The starting design is a helical minibinder of 93 residues, set against the protein component of ribonuclease P from Acidobacteriota. All structures and binding outcomes here are computed, not measured.

Target: MRPDPRLRKRSEFQLVYNRGMRVPGRFVVLFGLAHTGGACRLGITVSRKVGTAVVRNRARRRIRELFRRQPATSLFAGDVVVNARRACAGVRWSELEQDFTQCLARLVTKAARDASQSGC

Starting design: MSAIDRFYESVENAKSDEEVVEALRQLSDEDRAELREDYDFPPHEPDEDDFARARKNLAEMRAEGGFDADDLLDFLLMGGGFSPANVEELLAE

The predicted pose of the binder on its target:
Amino acid sequence: MRPDPRLRKRSEFQLVYNRGMRVPGRFVVLFGLAHTGGACRLGITVSRKVGTAVVRNRARRRIRELFRRQPATSLFAGDVVVNARRACAGVRWSELEQDFTQCLARLVTKAARDASQSGC
Amino acid sequence: MSAIDRFYESVENAKSDEEVVEALRQLSDEDRAELREDYDFPPHEPDEDDFARARKNLAEMRAEGGFDADDLLDFLLMGGGFSPANVEELLAE
């Protein structure tokens, strides 16, 4: 059973958005900020443009489930914020899963690249 | 249709930064307060470094292509915590 650490404070969300790396997808945009000690934490942002409260809550649940299913080897120590695009509202699970997974892989790659030493 | 719904329609259809600025200008103070609730963060107080970082990030995102007014609004308001007035300042240049 994996802990469910979440971003809770406004300042944590703002720091990730302002200082993190951005990876845009078709249905989501991921922001990531590495270097927190401990587990990867998740924040989710969904505005009224995505739909009604029911639609927005479903988007949050699906994104949270996708994050929960990620193996630890596909995460990084840090904070991830997932922003739902308008198209997230009607997307099929398989398409959302593919988009999220590809974006997360790209985000991890960007974090690893930025951590590389000089001497290339 | 509420003022916020009209605002989101205007942004979806915007073809320039000026059209996004105009959509923001149409909002009353009450509507702007409601918009902030949509973005789930109170505006922070950006300084010159915050604006410089935002402009750098925007330039990178525009160079990638496929960056629309929705992406602009979401990045600045939702993530950055910029108020609508701050967004107007960024985009008026």
């Amino acid at each position: 059973m994996r802990p469910d650490p979440r971003l809770r404070k406004r300042s944590e969300f703002q720091l990730v958005y302002n200082r993190g790396m951005r990876v845009p997808g078709r249905f989501v945009v991921l922001f990531g900020l590495a270097h927190t000690g401990g587990a990867c934490r998740l924040g989710i942002t969904v505005s009224r443009k995505v739909g009604t409260a029911v639609v927005r809550n479903r988007a949050r649940r699906r994104i949270r489930e996708l994050f929960r299913r990620q193996p630890a080897t596909s995460l990084f120590a840090g904070d991830v914020v997932v922003n739902a695009r308008r198209a997230c509202a009607g997307v099929r699970w398989s398409e959302l899963e593919q988009d999220f997974t590809q974006c997360l892989a790209r985000l991890v790659t960007k974090a690893a690249r930025d951590a590389s030493q000089s001497g290339c | 249709m509420s003022a916020i719904d009209r605002f989101y329609e205007s942004v979806e259809n915007a073809k320039s930064d000026e059209e996004v600025v105009e959509a923001l200008r149409q909002l009353s103070d009450e509507d702007r307060a409601e918009l902030r609730e949509d973005y789930d963060f109170p505006p922070h107080e950006p300084d010159e470094d915050d604006f410089a970082r935002a402009r750098k990030n925007l330039a990178e995102m525009r160079a990638e292509g496929g960056f629309d007014a929705d992406d602009l609004l979401d990045f600045l308001l939702m993530g950055g915590g910029f108020s609508p007035a701050n967004v107007e300042e960024l985009l008026a240049e």

The design meets a strongly basic surface with acidic side chains. Glu34 and Asp38 form salt bridges with target Arg48, Glu12 and Asp70 with target Arg86, Asp71 with target Arg85, and Asp74 with target Lys49. In helix 5, Phe75 rests against target Phe31, and Met78 against target Tyr17 and Thr45.

Each mutant is compared with the reference, the best design so far. Residues belong to the binder unless marked as the target's.

## Mutant 1: positions 38 and 67

Asparagine in place of Asp38 and methionine in place of Phe67, when introduced into the starting design, shift predicted binding very favorably. In helix 3, residue 38 trades its salt bridge with target Arg48 for a hydrogen bond between their backbones. Loop residue Phe67 only grazed target Arg22, whereas the flexible methionine lies against target Arg22 and Pro24. Either change may be responsible, and both enter the reference.

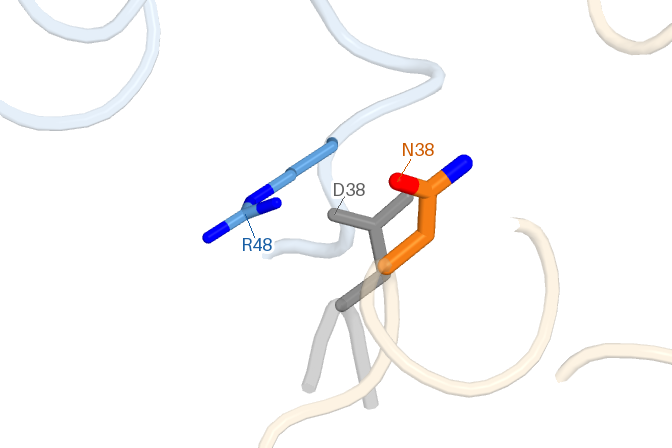
Asparagine in place of Asp38 beside target Arg48, with the old side chain gray, the new one orange and the target blue. Here and below, any dashes link polar atoms that lie close in one sampled model; the discussion ignores those that don't recur across predictions.

## Mutant 2: positions 12 and 44

With glutamine in place of Glu12 and glutamate in place of His44, predicted binding suffers. The neutral glutamine in helix 1 touches target Arg86 but loses the salt bridge. Loop residue His44 brushed target Arg10, and the glutamate finds no lasting partner. The backbone bond from Asn38 to target Arg48 also disappears, which may contribute. Neither change is kept.

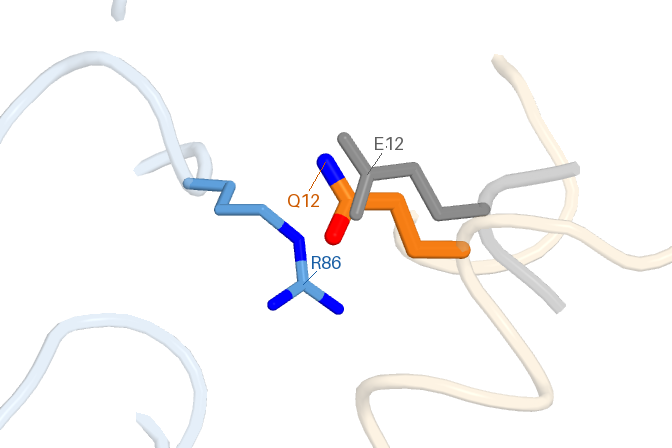
Glutamine in place of Glu12, with target Arg86.

## Mutant 3: positions 8, 66 and 75

Given glutamine in place of Tyr8, phenylalanine in place of Gly66 and tyrosine in place of Phe75, affinity is expected to fall sharply. No reliable pose emerges. In the reference, Tyr8 leans on target Lys49 and Arg86, the loop backbone at Gly66 hydrogen-bonds to target Arg85, and Phe75 meets target Tyr17 and Phe31. Losing the ring at 8 or crowding the glycine's turn could be costly, but the cause is unresolved. The reference stands.

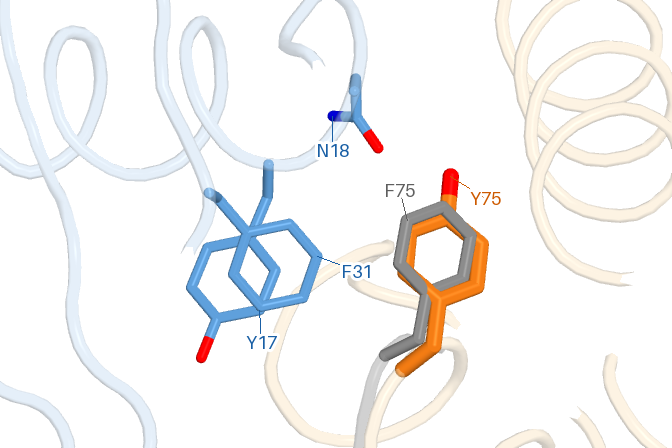
Tyrosine in place of Phe75, laid onto the earlier pose, with target Tyr17, Asn18 and Phe31.

## Mutant 4: positions 75 and 80

Leucine in place of both Phe75 and Gly80, in helix 5, shifts modelled binding very unfavorably. Leu75 still touches target Tyr17 but no longer target Phe31. Residue 80, once only near target Gln14, gains a backbone hydrogen bond to it, while Gly66 loses its bond to target Arg85. A branched side chain may fill the site at 75 less well than a ring, though added bulk at 80 could also be responsible. Both are discarded.

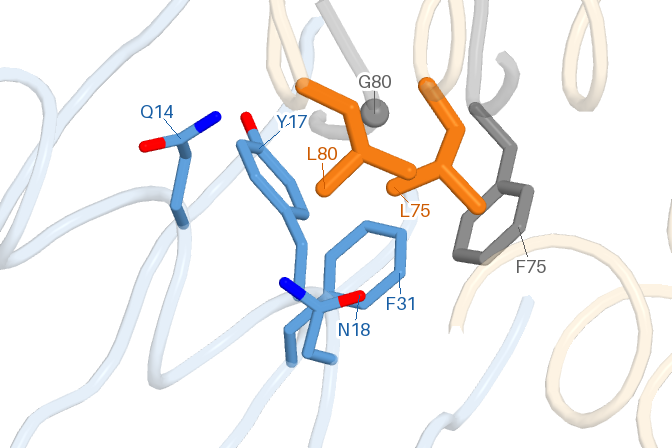
Leucine in place of Phe75 and Gly80, with target Gln14, Tyr17, Asn18 and Phe31.

## Mutant 5: positions 38, 39 and 42

With tyrosine in place of Asn38, aspartate in place of Tyr39 and alanine in place of Pro42, predicted binding suffers greatly. Residue 38 lets go of target Arg48, residue 39 leaves target Ser47, and residue 42 loses its backbone hydrogen bond to target Arg10. The end of helix 3 and the following loop seem to need a close fit, which an extra negative charge does not replace. The reference is retained.

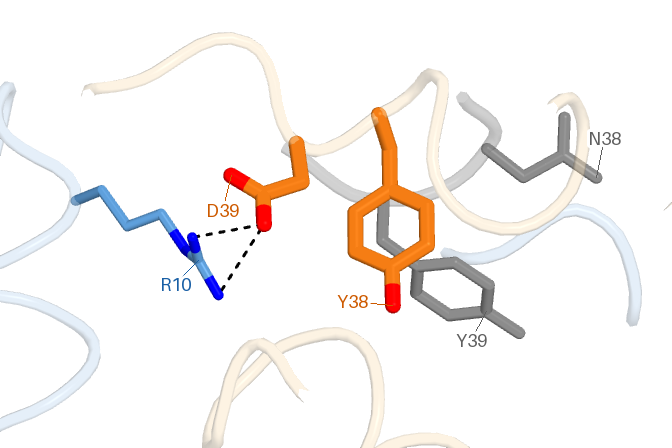
Tyrosine in place of Asn38 and aspartate in place of Tyr39, with the old binder laid onto the new pose and target Arg10 drawn.

## Mutant 6: positions 12, 66 and 70

Given aspartate in place of Glu12 and glutamate in place of both Gly66 and Asp70, predicted affinity drops steeply. Asp12 preserves the salt bridge to target Arg86. The longer Glu70 still pairs with target Lys49 but switches from target Arg86 to target Arg85. Residue 66 loses its backbone bond to that arginine, and nearby Glu60 parts from target Arg22. The loop may need glycine's conformational freedom, a reading consistent with mutant 3. Nothing is carried forward.

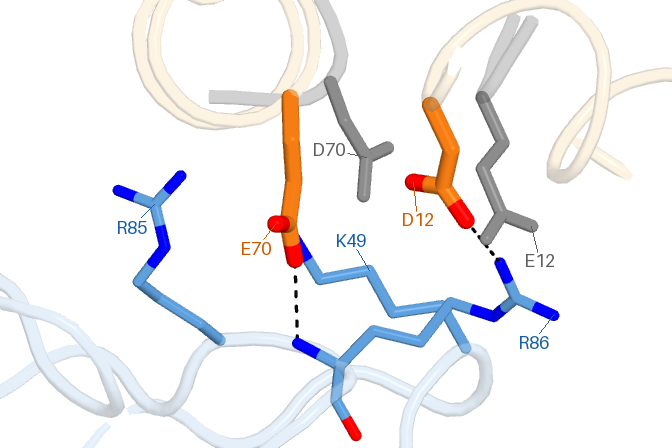
Glutamate in place of Asp70 and aspartate in place of Glu12, with target Lys49, Arg85 and Arg86.

## Mutant 7: positions 12, 50 and 78

Glutamine in place of both Glu12 and Met78, with serine in place of Asp50, shifts predicted binding favorably. Residue 12 again gives up its salt bridge to target Arg86, and residue 50, in helix 4, makes no lasting contact in either form. Met78 touched target Tyr17, Thr45 and Ser47; the glutamine retains target Thr45. Elsewhere, Asp40 gains a hydrogen bond to the backbone of target Val46. A polar amide may suit the hydroxyl-rich surroundings of 78, although no change is tested alone. All three join the reference.

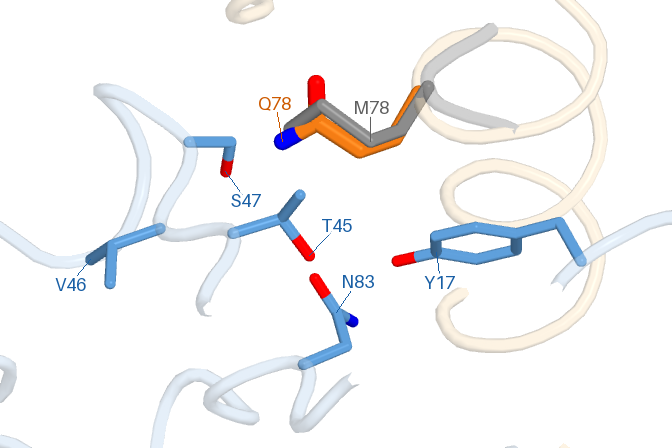
Glutamine in place of Met78, with target Tyr17, Thr45, Val46, Ser47 and Asn83.

## Mutant 8: positions 44 and 75

With glutamate in place of His44 and tyrosine in place of Phe75, predicted binding is essentially unaffected. Where histidine made only glancing contact, Glu44 now forms a salt bridge with target Arg10 and a hydrogen bond with target Gln14. Tyr75 stays against target Tyr17 and exchanges contact with target Phe31 for a hydrogen bond to target Asn18. New polar bonds may merely repay the cost of shedding water. The reference is unchanged.

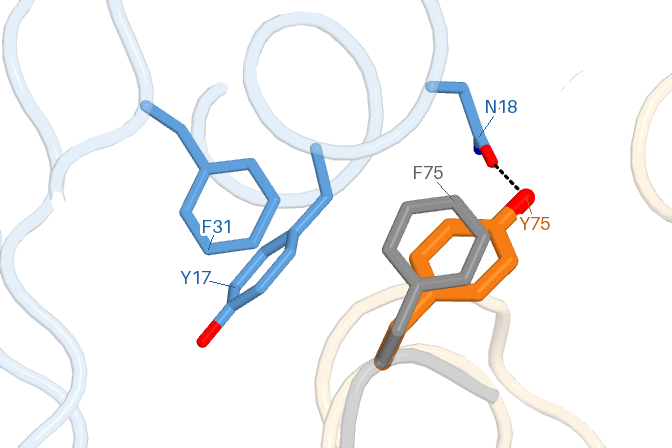
Tyrosine in place of Phe75, with target Tyr17, Asn18 and Phe31.

## Mutant 9: positions 68, 69 and 75

Given threonine in place of Asp68, histidine in place of Ala69 and tyrosine in place of Phe75, affinity is expected to increase. Residue 68 loses a faint contact with target Arg85, and residue 69 stays off the target. Tyr75 makes the same exchange as in mutant 8, which showed no gain. The benefit may therefore be indirect: neighboring Met67 moves from target Arg22 to target Val29, and Asp40 settles against target Thr45. This mutant becomes the reference.

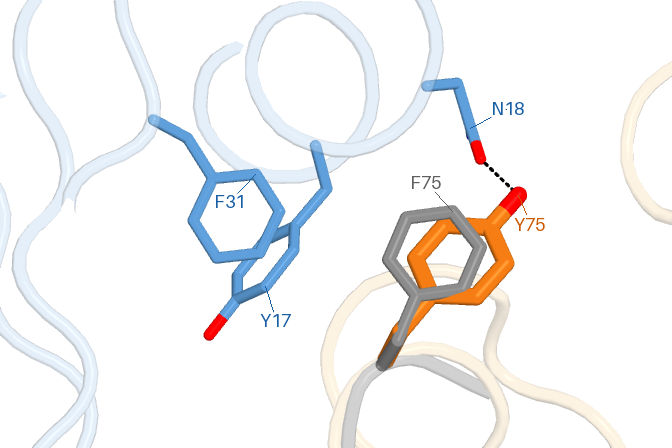
Tyrosine in place of Phe75, beside target Tyr17, Asn18 and Phe31.

## Mutant 10: positions 53, 67 and 75

Glutamine in place of Arg53, with phenylalanine in place of both Met67 and Tyr75, leaves modelled binding about where it was. In helix 4, glutamine removes a positive charge close to target Arg19 and hydrogen-bonds to it and to the backbone of target Asn18. Phe67 covers target Arg22 and Pro24 but leaves target Val29. Phe75 regains target Phe31 at the cost of its hydrogen bond. Either these alternatives are comparable or their effects cancel. None is adopted.

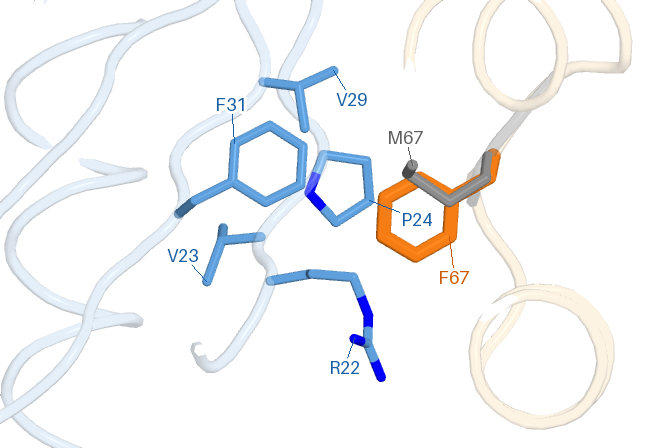
Phenylalanine in place of Met67, with target Arg22, Val23, Pro24, Val29 and Phe31.

## Mutant 11: positions 41, 75 and 79

With valine in place of Phe41, serine in place of Tyr75 and lysine in place of Gly79, predicted binding suffers badly. The complex cannot be modelled with confidence. The changes remove the loop ring lying against target Arg10 and Phe13 and the helix ring lying against target Tyr17. They also put a long, positive side chain where glycine skirted target Gln14, Tyr17 and Asn18. Lost packing and crowding are both plausible causes. The reference stays.

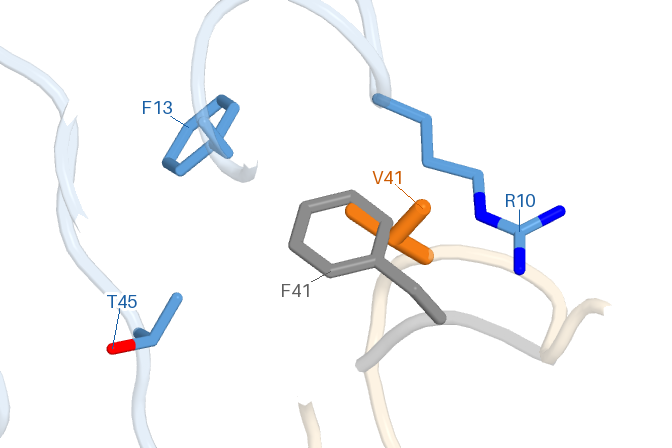
Valine in place of Phe41, laid onto the earlier pose, with target Arg10, Phe13 and Thr45.

## Mutant 12: positions 57 and 78

Given histidine in place of Asn57 and phenylalanine in place of Gln78, predicted affinity falls sharply. Again there is no dependable pose. Asn57, in helix 4, had hydrogen-bonded to the backbone of target Asn18, and Gln78 had fitted against target Tyr17 and Thr45. Rigid rings may be too bulky where amides fit, particularly at 78, which also accommodates the flexible methionine. Both changes are dropped.

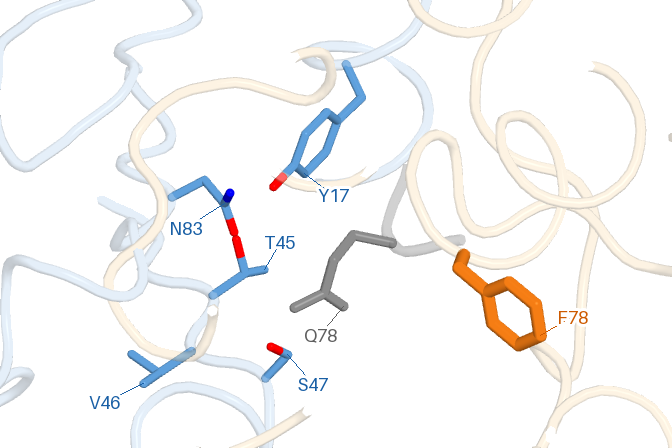
Phenylalanine in place of Gln78, laid onto the earlier pose, with target Tyr17, Thr45, Val46, Ser47 and Asn83.

## Mutant 13: positions 64 and 67

Threonine in place of Glu64 and leucine in place of Met67 shift predicted binding very unfavorably, leaving the pose uncertain. Threonine lacks the charge with which Glu64, in helix 4, paired with target Arg22. Leucine may fit target Pro24 and Val29 less well than methionine does; since phenylalanine is tolerated here, shape is a likelier issue than size. Neither is retained.

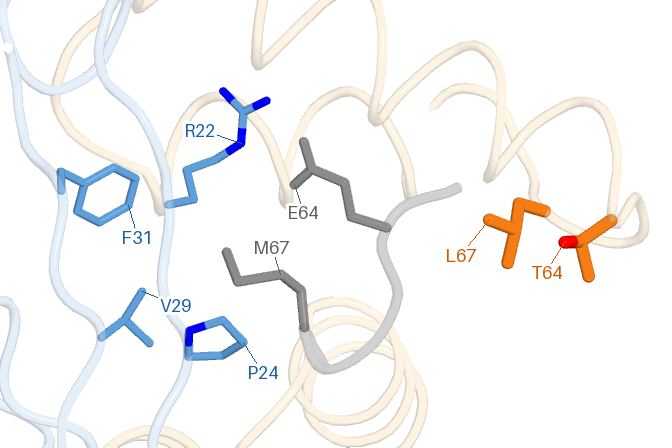
Leucine in place of Met67 and threonine in place of Glu64, laid onto the earlier pose, with target Arg22, Pro24, Val29 and Phe31.

## Mutant 14: positions 41 and 64

With tyrosine in place of Phe41 and methionine in place of Glu64, modelled binding suffers greatly. The pose shifts: residue 41 leaves target Arg10 and Phe13, residue 64 leaves target Arg22, and Asp40 loses target Thr45, Val46 and Arg60. The added hydroxyl may not fit at 41, or the loss of charge at 64 may matter, as it could have in mutant 13. The reference holds.

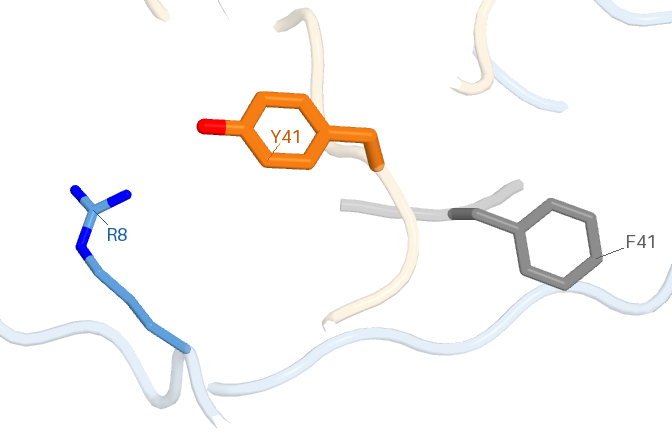
Tyrosine in place of Phe41, with the old binder laid onto the new pose and target Arg8 drawn.

## Mutant 15: positions 38 and 64

Given aspartate in place of both Asn38 and Glu64, affinity is expected to stay about the same. Asp38 keeps the backbone bond to target Arg48 and adds a salt bridge. The shorter Asp64 hardly reaches target Arg22, so that salt bridge is lost. The effects may offset each other, or a nearby negative charge may suffice at 64. The reference keeps Asn38 and Glu64.

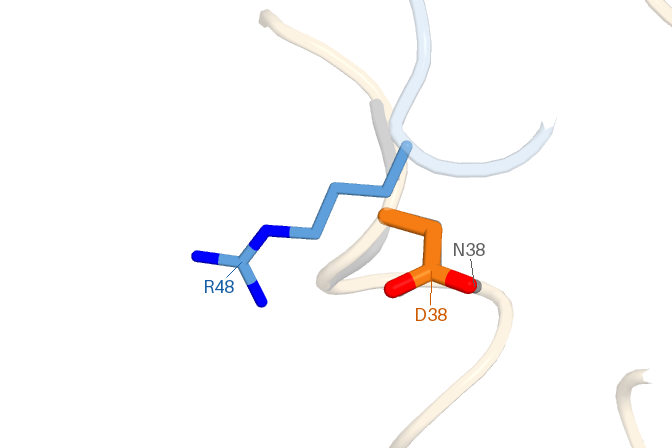
Aspartate in place of Asn38, with target Arg48.

## Mutant 16: positions 44 and 71

Arginine in place of His44 and glutamine in place of Asp71 shift predicted binding very unfavorably. The binder adopts a different pose. Residue 44 leaves target Arg10 and only brushes target Arg8, while residue 71, in helix 5, loses its salt bridge with target Arg85. Both changes make the binder more positive, which probably suits this basic surface poorly. Neither is kept.

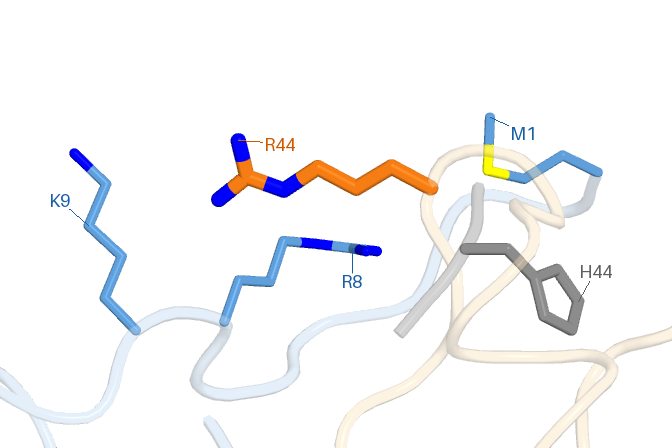
Arginine in place of His44, with the old binder laid onto the new pose and target Met1, Arg8 and Lys9 drawn.

## Mutant 17: positions 68 and 77

With glycine in place of Thr68 and phenylalanine in place of Leu77, predicted binding improves. Neither position holds the target before or after, so direct contacts do not explain the gain. A freer loop or altered packing of helix 5 may help other residues settle: Pro42 now rests on target Arg10, Tyr75 on target Asn18, and Met67 on target Arg22 instead of target Val29. Both changes are kept.

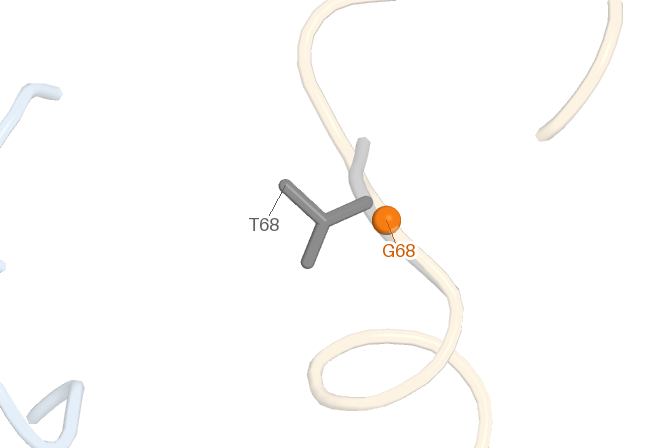
Glycine in place of Thr68, with no target residue close enough to be drawn.

## What the target wants

Mutant 17 is the best design overall, with a confidently modelled interface and predicted binding far better than the start. It carries Gln12, Asn38, Ser50, Met67, Gly68, His69, Tyr75, Phe77 and Gln78.

Final design: MSAIDRFYESVQNAKSDEEVVEALRQLSDEDRAELRENYDFPPHEPDEDSFARARKNLAEMRAEGGMGHDDLLDYLFQGGGFSPANVEELLAE

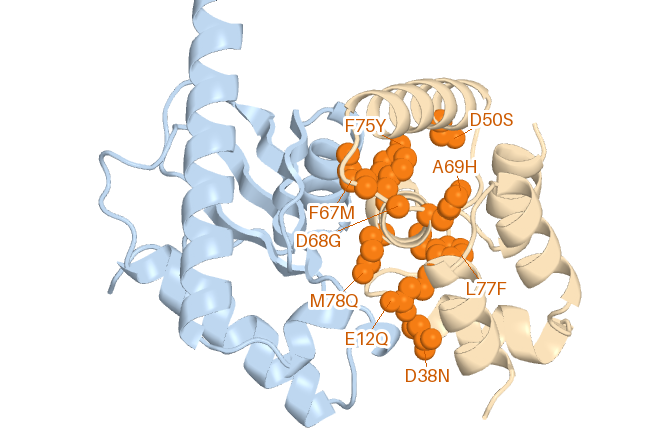
The final complex, with the target pale blue, the binder pale orange and the side chains that differ from the start as orange spheres.

Because every mutant combines changes, the preferences at single positions are inferences. The predictions favor acidic side chains facing the target's basic ones: Asp40 at target Arg60, Glu60 and Glu64 at target Arg22, Asp71 at target Arg85, and Asp74 at target Lys49. Not every salt bridge is needed, since amides serve at 12 and 38.

They also favor close packing by Tyr8 on target Lys49, Tyr39 on target Ser47, Phe41 on target Arg10 and Phe13, and tyrosine or phenylalanine at 75 on target Tyr17. Methionine or phenylalanine suits 67, beside target Pro24, and flexible glutamine suits 78, beside target Thr45. Asn38, Asn57 and Gly66 supply hydrogen bonds involving backbone atoms.

The predictions argue against replacing the glycines at 66, 79 and 80, putting rings at 38, 57 or 78, removing the ring at 75, altering Phe41, neutralizing 64 or 71, and adding positive charge at the interface.